The target is a bifunctional nuclease family protein from a Chloroflexota bacterium, and the sequence used may represent a single domain of it.

Target sequence: MQIPVVVESVRMNLSNGQRVVILKDNKLDRYLLVWVGQSESAAIALELQNEKAPRPLTCDLLKSVIEELGAKVKSVNITELTDGIFYARLNIANEKGEDLDIDSRPSDAIALAVRTNSPIYVEDDILDREAIKMPAEQDDRLDVYRDFVNSLFERGFDVEEGERRPDA

The site combines an exposed strand edge with a largely hydrophobic helical face, flanked by an acidic loop. The binder is a 78-residue miniprotein.

Starting design: RHFTPWRNIWIDRDGIPREVRLFPVSADDDAVEYYGVVQENGIEKFALVAIPFASDDESAEEVNRRAFARVVAVLDAR

Predicted starting complex, target first:
Amino acid sequence: MQIPVVVESVRMNLSNGQRVVILKDNKLDRYLLVWVGQSESAAIALELQNEKAPRPLTCDLLKSVIEELGAKVKSVNITELTDGIFYARLNIANEKGEDLDIDSRPSDAIALAVRTNSPIYVEDDILDREAIKMPAEQDDRLDVYRDFVNSLFERGFDVEEGERRPDA
Amino acid sequence: RHFTPWRNIWIDRDGIPREVRLFPVSADDDAVEYYGVVQENGIEKFALVAIPFASDDESAEEVNRRAFARVVAVLDAR
């Protein structure tokens, strides 16, 4: 079952430079962490701020090519997590209205979706397995924050003075 | 000692005021760990820091002052 999500934030670990896009399922108040590269994270962050680069980024060019060919992005879907790799699909209607289903990295799919205001979906079994609960700002329960931090460590984030960080 | 989320203003090296948010993520008899975050250019930049207590009598407020100083030192080094 496809679950609608929104981009909650783009985050960067200052100790090692790792970047993550956080996707939120508003119905169940759960979050999926998707690791992305520097250029893709910056592209997503720019669009979330309603800012544009001086020259078109690769995702801007992708949008333009799709539109100039008369096609429309209907949705993007994060469909599979296998061996630590997330897979995404672009659902594009061509100029004849026929649906195309195109393989994509999640980072490229998300960057395109925010630019086209297209819905983002995640398979419910991915959210069931991988989603985490992010602490509310006013929640003072330490166990909620501990679970959040442990999820980050499972995904490669380190404590500044912790033993897991190799590059700080 | 009891730790809750809080925030403060850091003036960066360019003179720009930035809100730093601090979330306690664990605490035991010896230390508290904080998740500190600031937003810059649409990206939330964060650090996880451990703050050992200076003494058994150190208040949470004193610990939090040192936690803020530690987090901003990490932010300023970048």

Initially, binder residues 43–46 run along target residues 10–14, pairing backbone to backbone, while neighbouring binder strands cover the target helix bearing Tyr145, Val149 and Phe153. Each variant is made from the working design, the best so far, and compared with it. All structures and changes in binding are computed, not measured.

## Variant 1: Glu44Asp and Leu48Ala

With Glu44Asp and Leu48Ala, predicted affinity stays about level. Binder Asp44, though shorter, retains the salt bridge to target Arg11 and the backbone pairing with target Val10 and Met12. Binder Ala48 still touches target Phe153 but gives up Val149, Val159 and a backbone pairing with Glu160, suggesting that these contacts are dispensable here. The working design is unchanged.

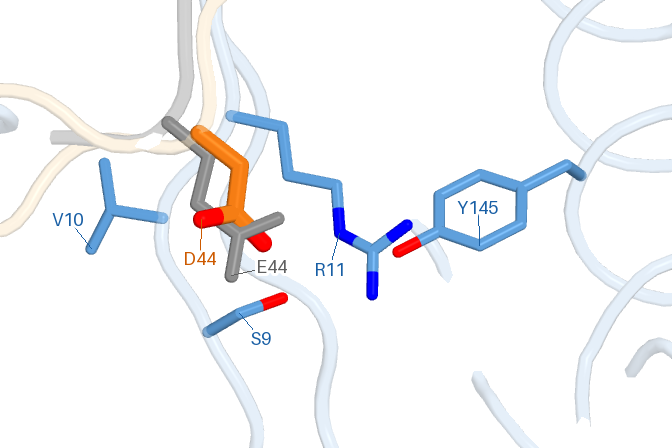
Glu44Asp near target Val10 and Arg11, with the old side chain gray, the new one orange and target residues blue. Here and below, any dashes link polar atoms that lie close in one sampled model; the description keeps to bonds found in a majority of the models.

## Variant 2: Tyr35Leu and Leu48Phe

Predicted binding with Tyr35Leu and Leu48Phe worsens. Binder Tyr35 normally hydrogen-bonds to target Arg11 and rests against Phe148 and Leu152. Leucine cannot make that side-chain bond, and phenylalanine adds bulk at position 48. The complex cannot be modelled reliably, so neither explanation can be checked, and the pair is discarded.

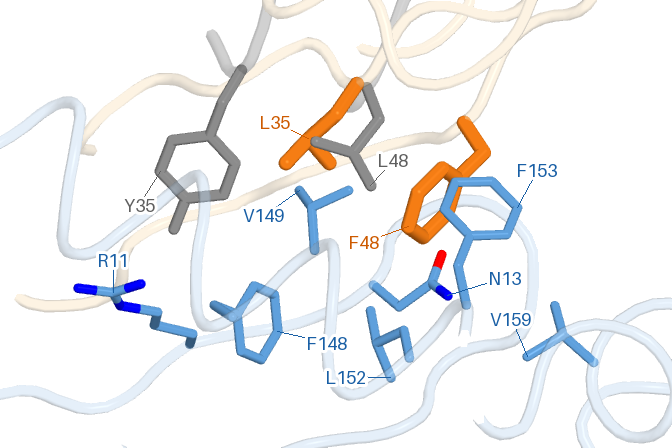
Tyr35Leu and Leu48Phe among target Arg11, Val149, Leu152 and Phe153.

## Variant 3: Phe46Leu

Phe46Leu is predicted to leave the binder less able to bind. Binder Phe46 lies against target Arg11, Met12, Asn13 and Phe157, in the middle of the strand pairing. No dependable pose emerges for leucine, but its failure to stand in suggests that hydrophobicity is insufficient without the ring's size or flatness. Phe46 stays.

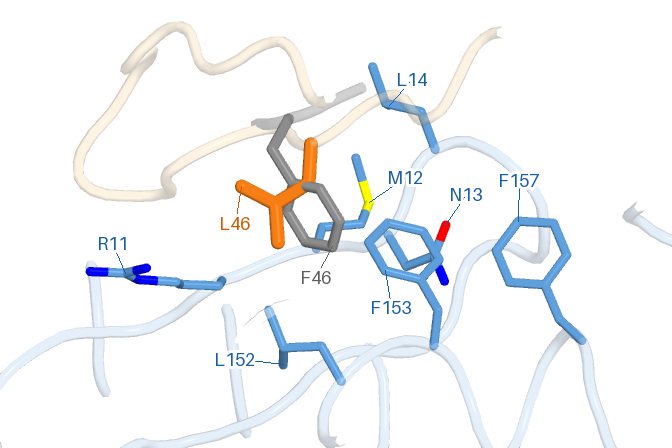
Phe46Leu beside target Arg11, Met12, Asn13 and Phe157.

## Variant 4: Arg7Tyr, Phe46Ile and Leu48Asn

Arg7Tyr, Phe46Ile and Leu48Asn together undermine the predicted interaction. They remove the charge that pairs binder Arg7 with target Glu137, take the ring from position 46 and place a polar amide beside target Val149 and Phe153. The pose is uncertain and the effects inseparable; none is retained.

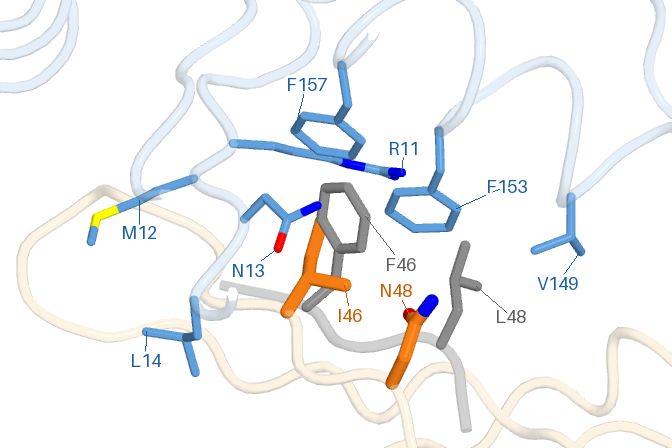
Phe46Ile and Leu48Asn near target Met12, Val149, Phe153 and Phe157.

## Variant 5: Pro24Ser, Val49Arg and Arg78Ile

Against the working design, Pro24Ser, Val49Arg and Arg78Ile lose heavily on predicted affinity. Binder Pro24 and Val49 originally contact target Leu142 and Glu160, respectively, whereas Arg78 has no consistent partner. Lost nonpolar packing or a disturbed binder fold could be responsible, but there is no trustworthy pose to tell which. The variant is dropped.

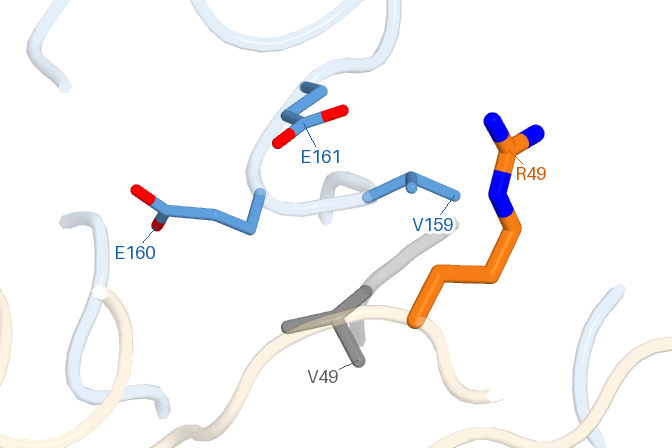
Val49Arg, overlaid on the earlier design's pose, near target Val159, Glu160 and Glu161.

## Variant 6: Phe46Thr

The Phe46Thr form is predicted to perform worse than the working design. Threonine generally suits a strand, yet it is small, partly polar and unlikely to cover the surface that binder Phe46 covers around target Met12 and Asn13. Although its placement is unresolved, this second isolated replacement again points to a need for the ring, which is kept.

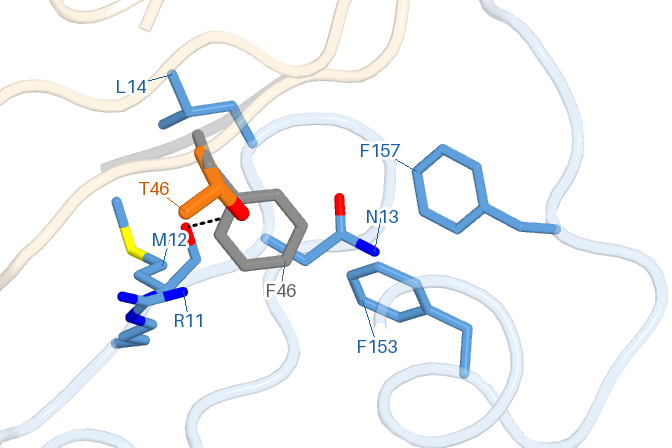
Phe46Thr beside target Arg11, Met12, Asn13 and Phe157.

## Variant 7: Ile43Asp and Phe46Gln

With Ile43Asp and Phe46Gln, predicted affinity falls sharply. Binder Ile43 normally nestles against target Val10, Arg11, Met12 and Ala45, a mostly nonpolar patch where burying a carboxylate should be costly. Glutamine simultaneously makes position 46 polar. Both plausibly contribute, though the new contacts cannot be established, and neither is adopted.

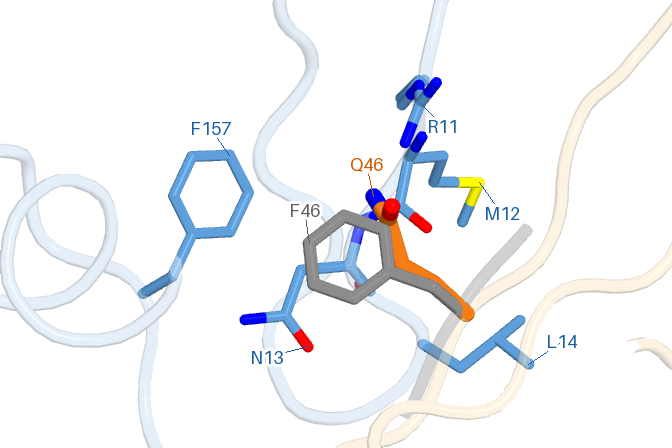
Phe46Gln, overlaid on the earlier design's pose, near target Met12, Asn13 and Phe157.

## Variant 8: Val25Ile, Tyr35Leu and Leu48Pro

Modelled binding with Val25Ile, Tyr35Leu and Leu48Pro worsens, and the binder's position becomes uncertain. Isoleucine modestly enlarges the side chain facing target Tyr145 and Val149, while leucine again removes the hydroxyl that reaches target Arg11. Proline lacks an amide hydrogen and may disrupt the binder strand at position 48. No single cause is isolated, and the working design stands.

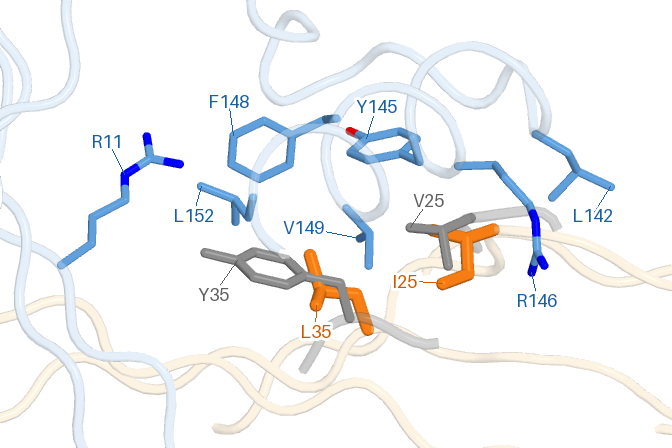
Val25Ile and Tyr35Leu near target Arg11, Tyr145, Val149 and Leu152.

## Variant 9: Gly42Tyr, Glu44Lys and Leu48Arg

Gly42Tyr, Glu44Lys and Leu48Arg are expected to leave the binder less able to bind. Binder Gly42 makes a backbone hydrogen bond to target Gln49 from a loop that may not accommodate tyrosine. Lys44 replaces the acidic partner of target Arg11 with a like charge, and Arg48 brings charge to the helical face. Without a credible pose, their separate effects remain unknown, and the combination is set aside.

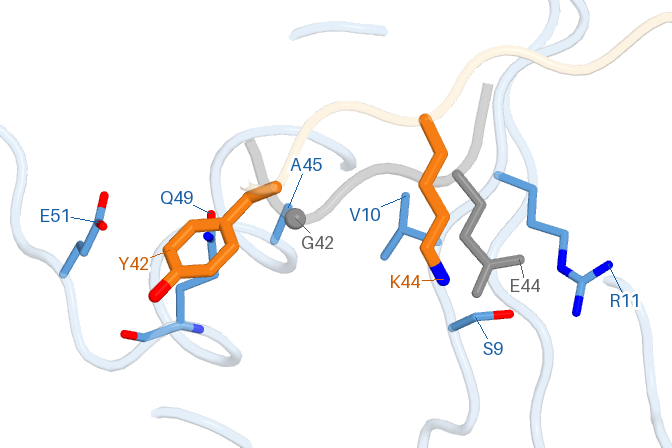
Gly42Tyr and Glu44Lys, overlaid on the earlier design's pose, near target Arg11, Ala45 and Gln49.

## Variant 10: Thr4Glu

Thr4Glu leaves the predicted interaction essentially undisturbed. Neither side chain at this binder loop position makes lasting contact with the target, which probably explains why the added charge matters little. It is not carried forward.

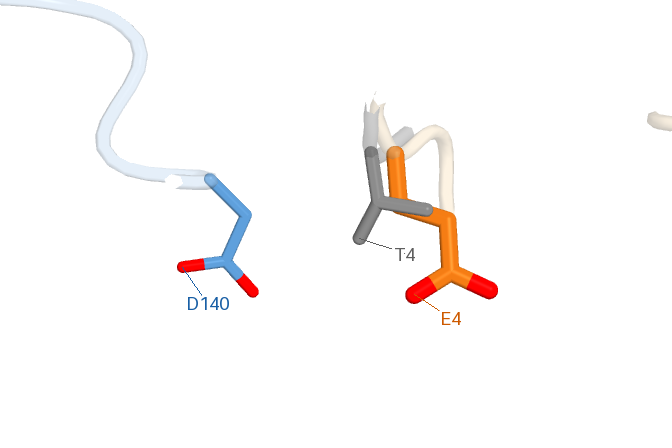
Thr4Glu with target Asp140.

## Variant 11: Pro5Arg

Against the working design, Pro5Arg wins on predicted affinity. Binder Pro5 only grazes target Glu137 and Asp140. Arginine forms a salt bridge with Asp140, hydrogen-bonds to the Glu137 backbone and lies against Glu137 and Gln138. Its length and positive charge appear well matched to this acidic loop, and it enters the working design.

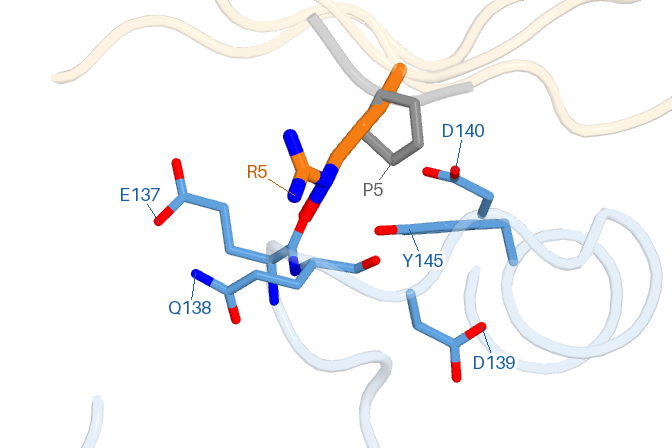
Pro5Arg beside target Glu137, Gln138, Asp139 and Asp140.

## Variant 12: Val25Ile, Ser26Asp and Leu48Arg

The form with Val25Ile, Ser26Asp and Leu48Arg is predicted to outperform the working design. Binder Ile25 keeps valine's contacts with target Tyr145 and Val149 and its backbone hydrogen bond to Arg146, and adds packing against Arg146. Binder Asp26 forms a salt bridge with that arginine, which serine scarcely reached. Binder Arg48 preserves leucine's contacts with target Val149 and Phe153 while adding a hydrogen bond to Asn150.

All three are carried forward, with the credit undivided. Val25Ile and Leu48Arg each appeared in a poorer variant earlier, showing that a combination's outcome need not apply to each member.

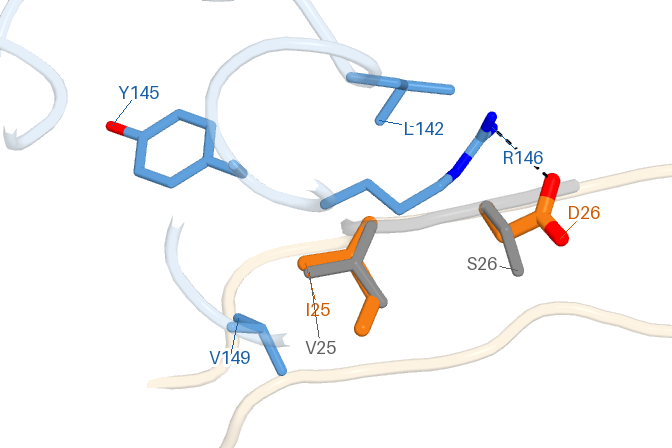
Val25Ile and Ser26Asp near target Leu142, Tyr145, Arg146 and Val149.

## Variant 13: Phe23Arg and Lys45Leu

With Phe23Arg and Lys45Leu, predicted affinity rises substantially. Binder Arg23 lies against target Tyr145, as phenylalanine did, and also hydrogen-bonds to the backbone of Glu137 and Asp139. It seems partly to take over from binder Arg5, which loses its packing against Glu137 and the hydrogen bonds it had by now formed to Tyr145 and the Asp139 backbone.

Binder Leu45 contacts the same target residues as lysine, Met12 and Leu14, but is chemically a better match for their nonpolar side chains. Either substitution could drive the gain, and both join the working design.

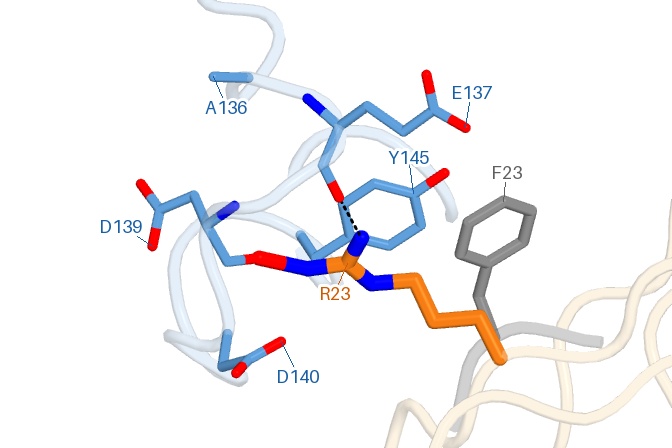
Phe23Arg near target Glu137, Asp139 and Tyr145.

## Variant 14: Tyr35Ile and Asn41Tyr

Predicted binding with Tyr35Ile and Asn41Tyr worsens. Binder Ile35 still meets target Tyr145 and Val149 but loses Leu152 and the hydrogen bond to Arg11. Binder Tyr41, like asparagine, merely brushes target Ala45 and Gln49. Position 35 is thus the likelier cause, and binder Arg5 regaining its bond to the target Asp139 backbone evidently does not compensate. Neither substitution is kept.

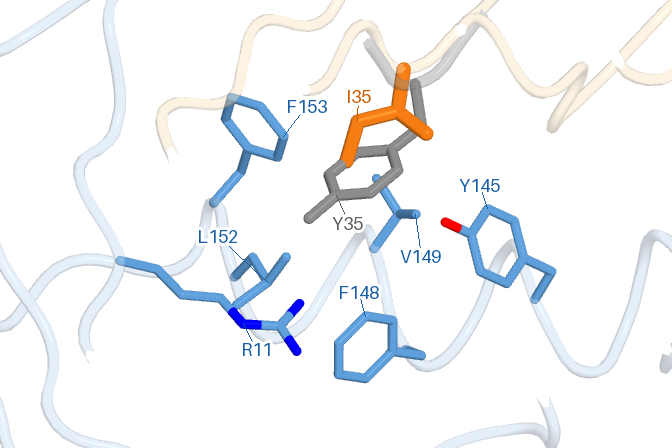
Tyr35Ile among target Arg11, Tyr145, Val149 and Leu152.

## Variant 15: Tyr35Leu, Phe46Leu and Ala73Arg

Tyr35Leu, Phe46Leu and Ala73Arg are predicted to leave the binder less able to bind. Binder Leu35 keeps target Val149 and gains Phe153, but loses Tyr145, Leu152 and the bond to Arg11. Binder Leu46 maintains the backbone pairing yet no longer touches target Asn13, and position 73 stays clear of the interface. Elsewhere, binder Arg23 loses its bond to the target Glu137 backbone, and binder Ala47 parts from target Leu14. Removing both rings probably loosens the fit, and the variant is discarded.

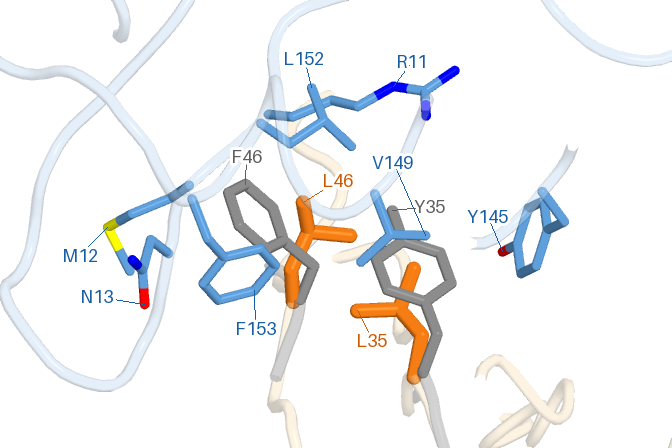
Tyr35Leu and Phe46Leu near target Arg11, Asn13, Leu152 and Phe153.

## The final design and the target's preferences

The best design overall is variant 13, carrying Pro5Arg, Phe23Arg, Val25Ile, Ser26Asp, Lys45Leu and Leu48Arg. It is predicted to bind far better than the starting design, with a confidently modelled interface.

Final design: RHFTRWRNIWIDRDGIPREVRLRPIDADDDAVEYYGVVQENGIELFARVAIPFASDDESAEEVNRRAFARVVAVLDAR

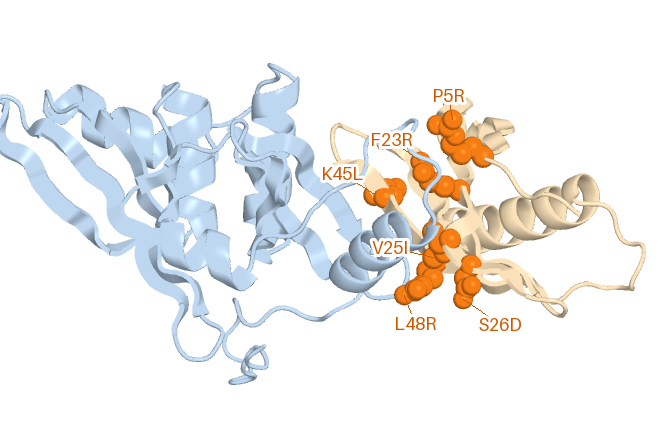
The final complex, with the target pale blue, the binder pale orange and side chains that differ from the start shown as orange spheres.

Along the target's strand edge, the predictions favor backbone pairing through binder positions 44 and 46, hydrophobic side chains at 43 and 45, and an acid at 44 facing target Arg11. Phenylalanine at 46 has the most direct support, since both isolated replacements fare worse. Tyrosine at 35, linking target Arg11 to the helix, also appears preferred, although it is never changed alone.

On the target helix, the favored arrangement has a branched hydrophobic residue at binder position 25, aspartate at 26 beside target Arg146, and arginine at the more tolerant position 48, reaching target Asn150. At the acidic loop, it has binder arginines at 5 and 23 bonding to the target backbone, with binder Arg21 pairing with target Glu137. The predictions argue against smaller, non-aromatic residues at 35 and 46 and, more tentatively, against an acid at 43, a positive charge at 44 or proline at 48.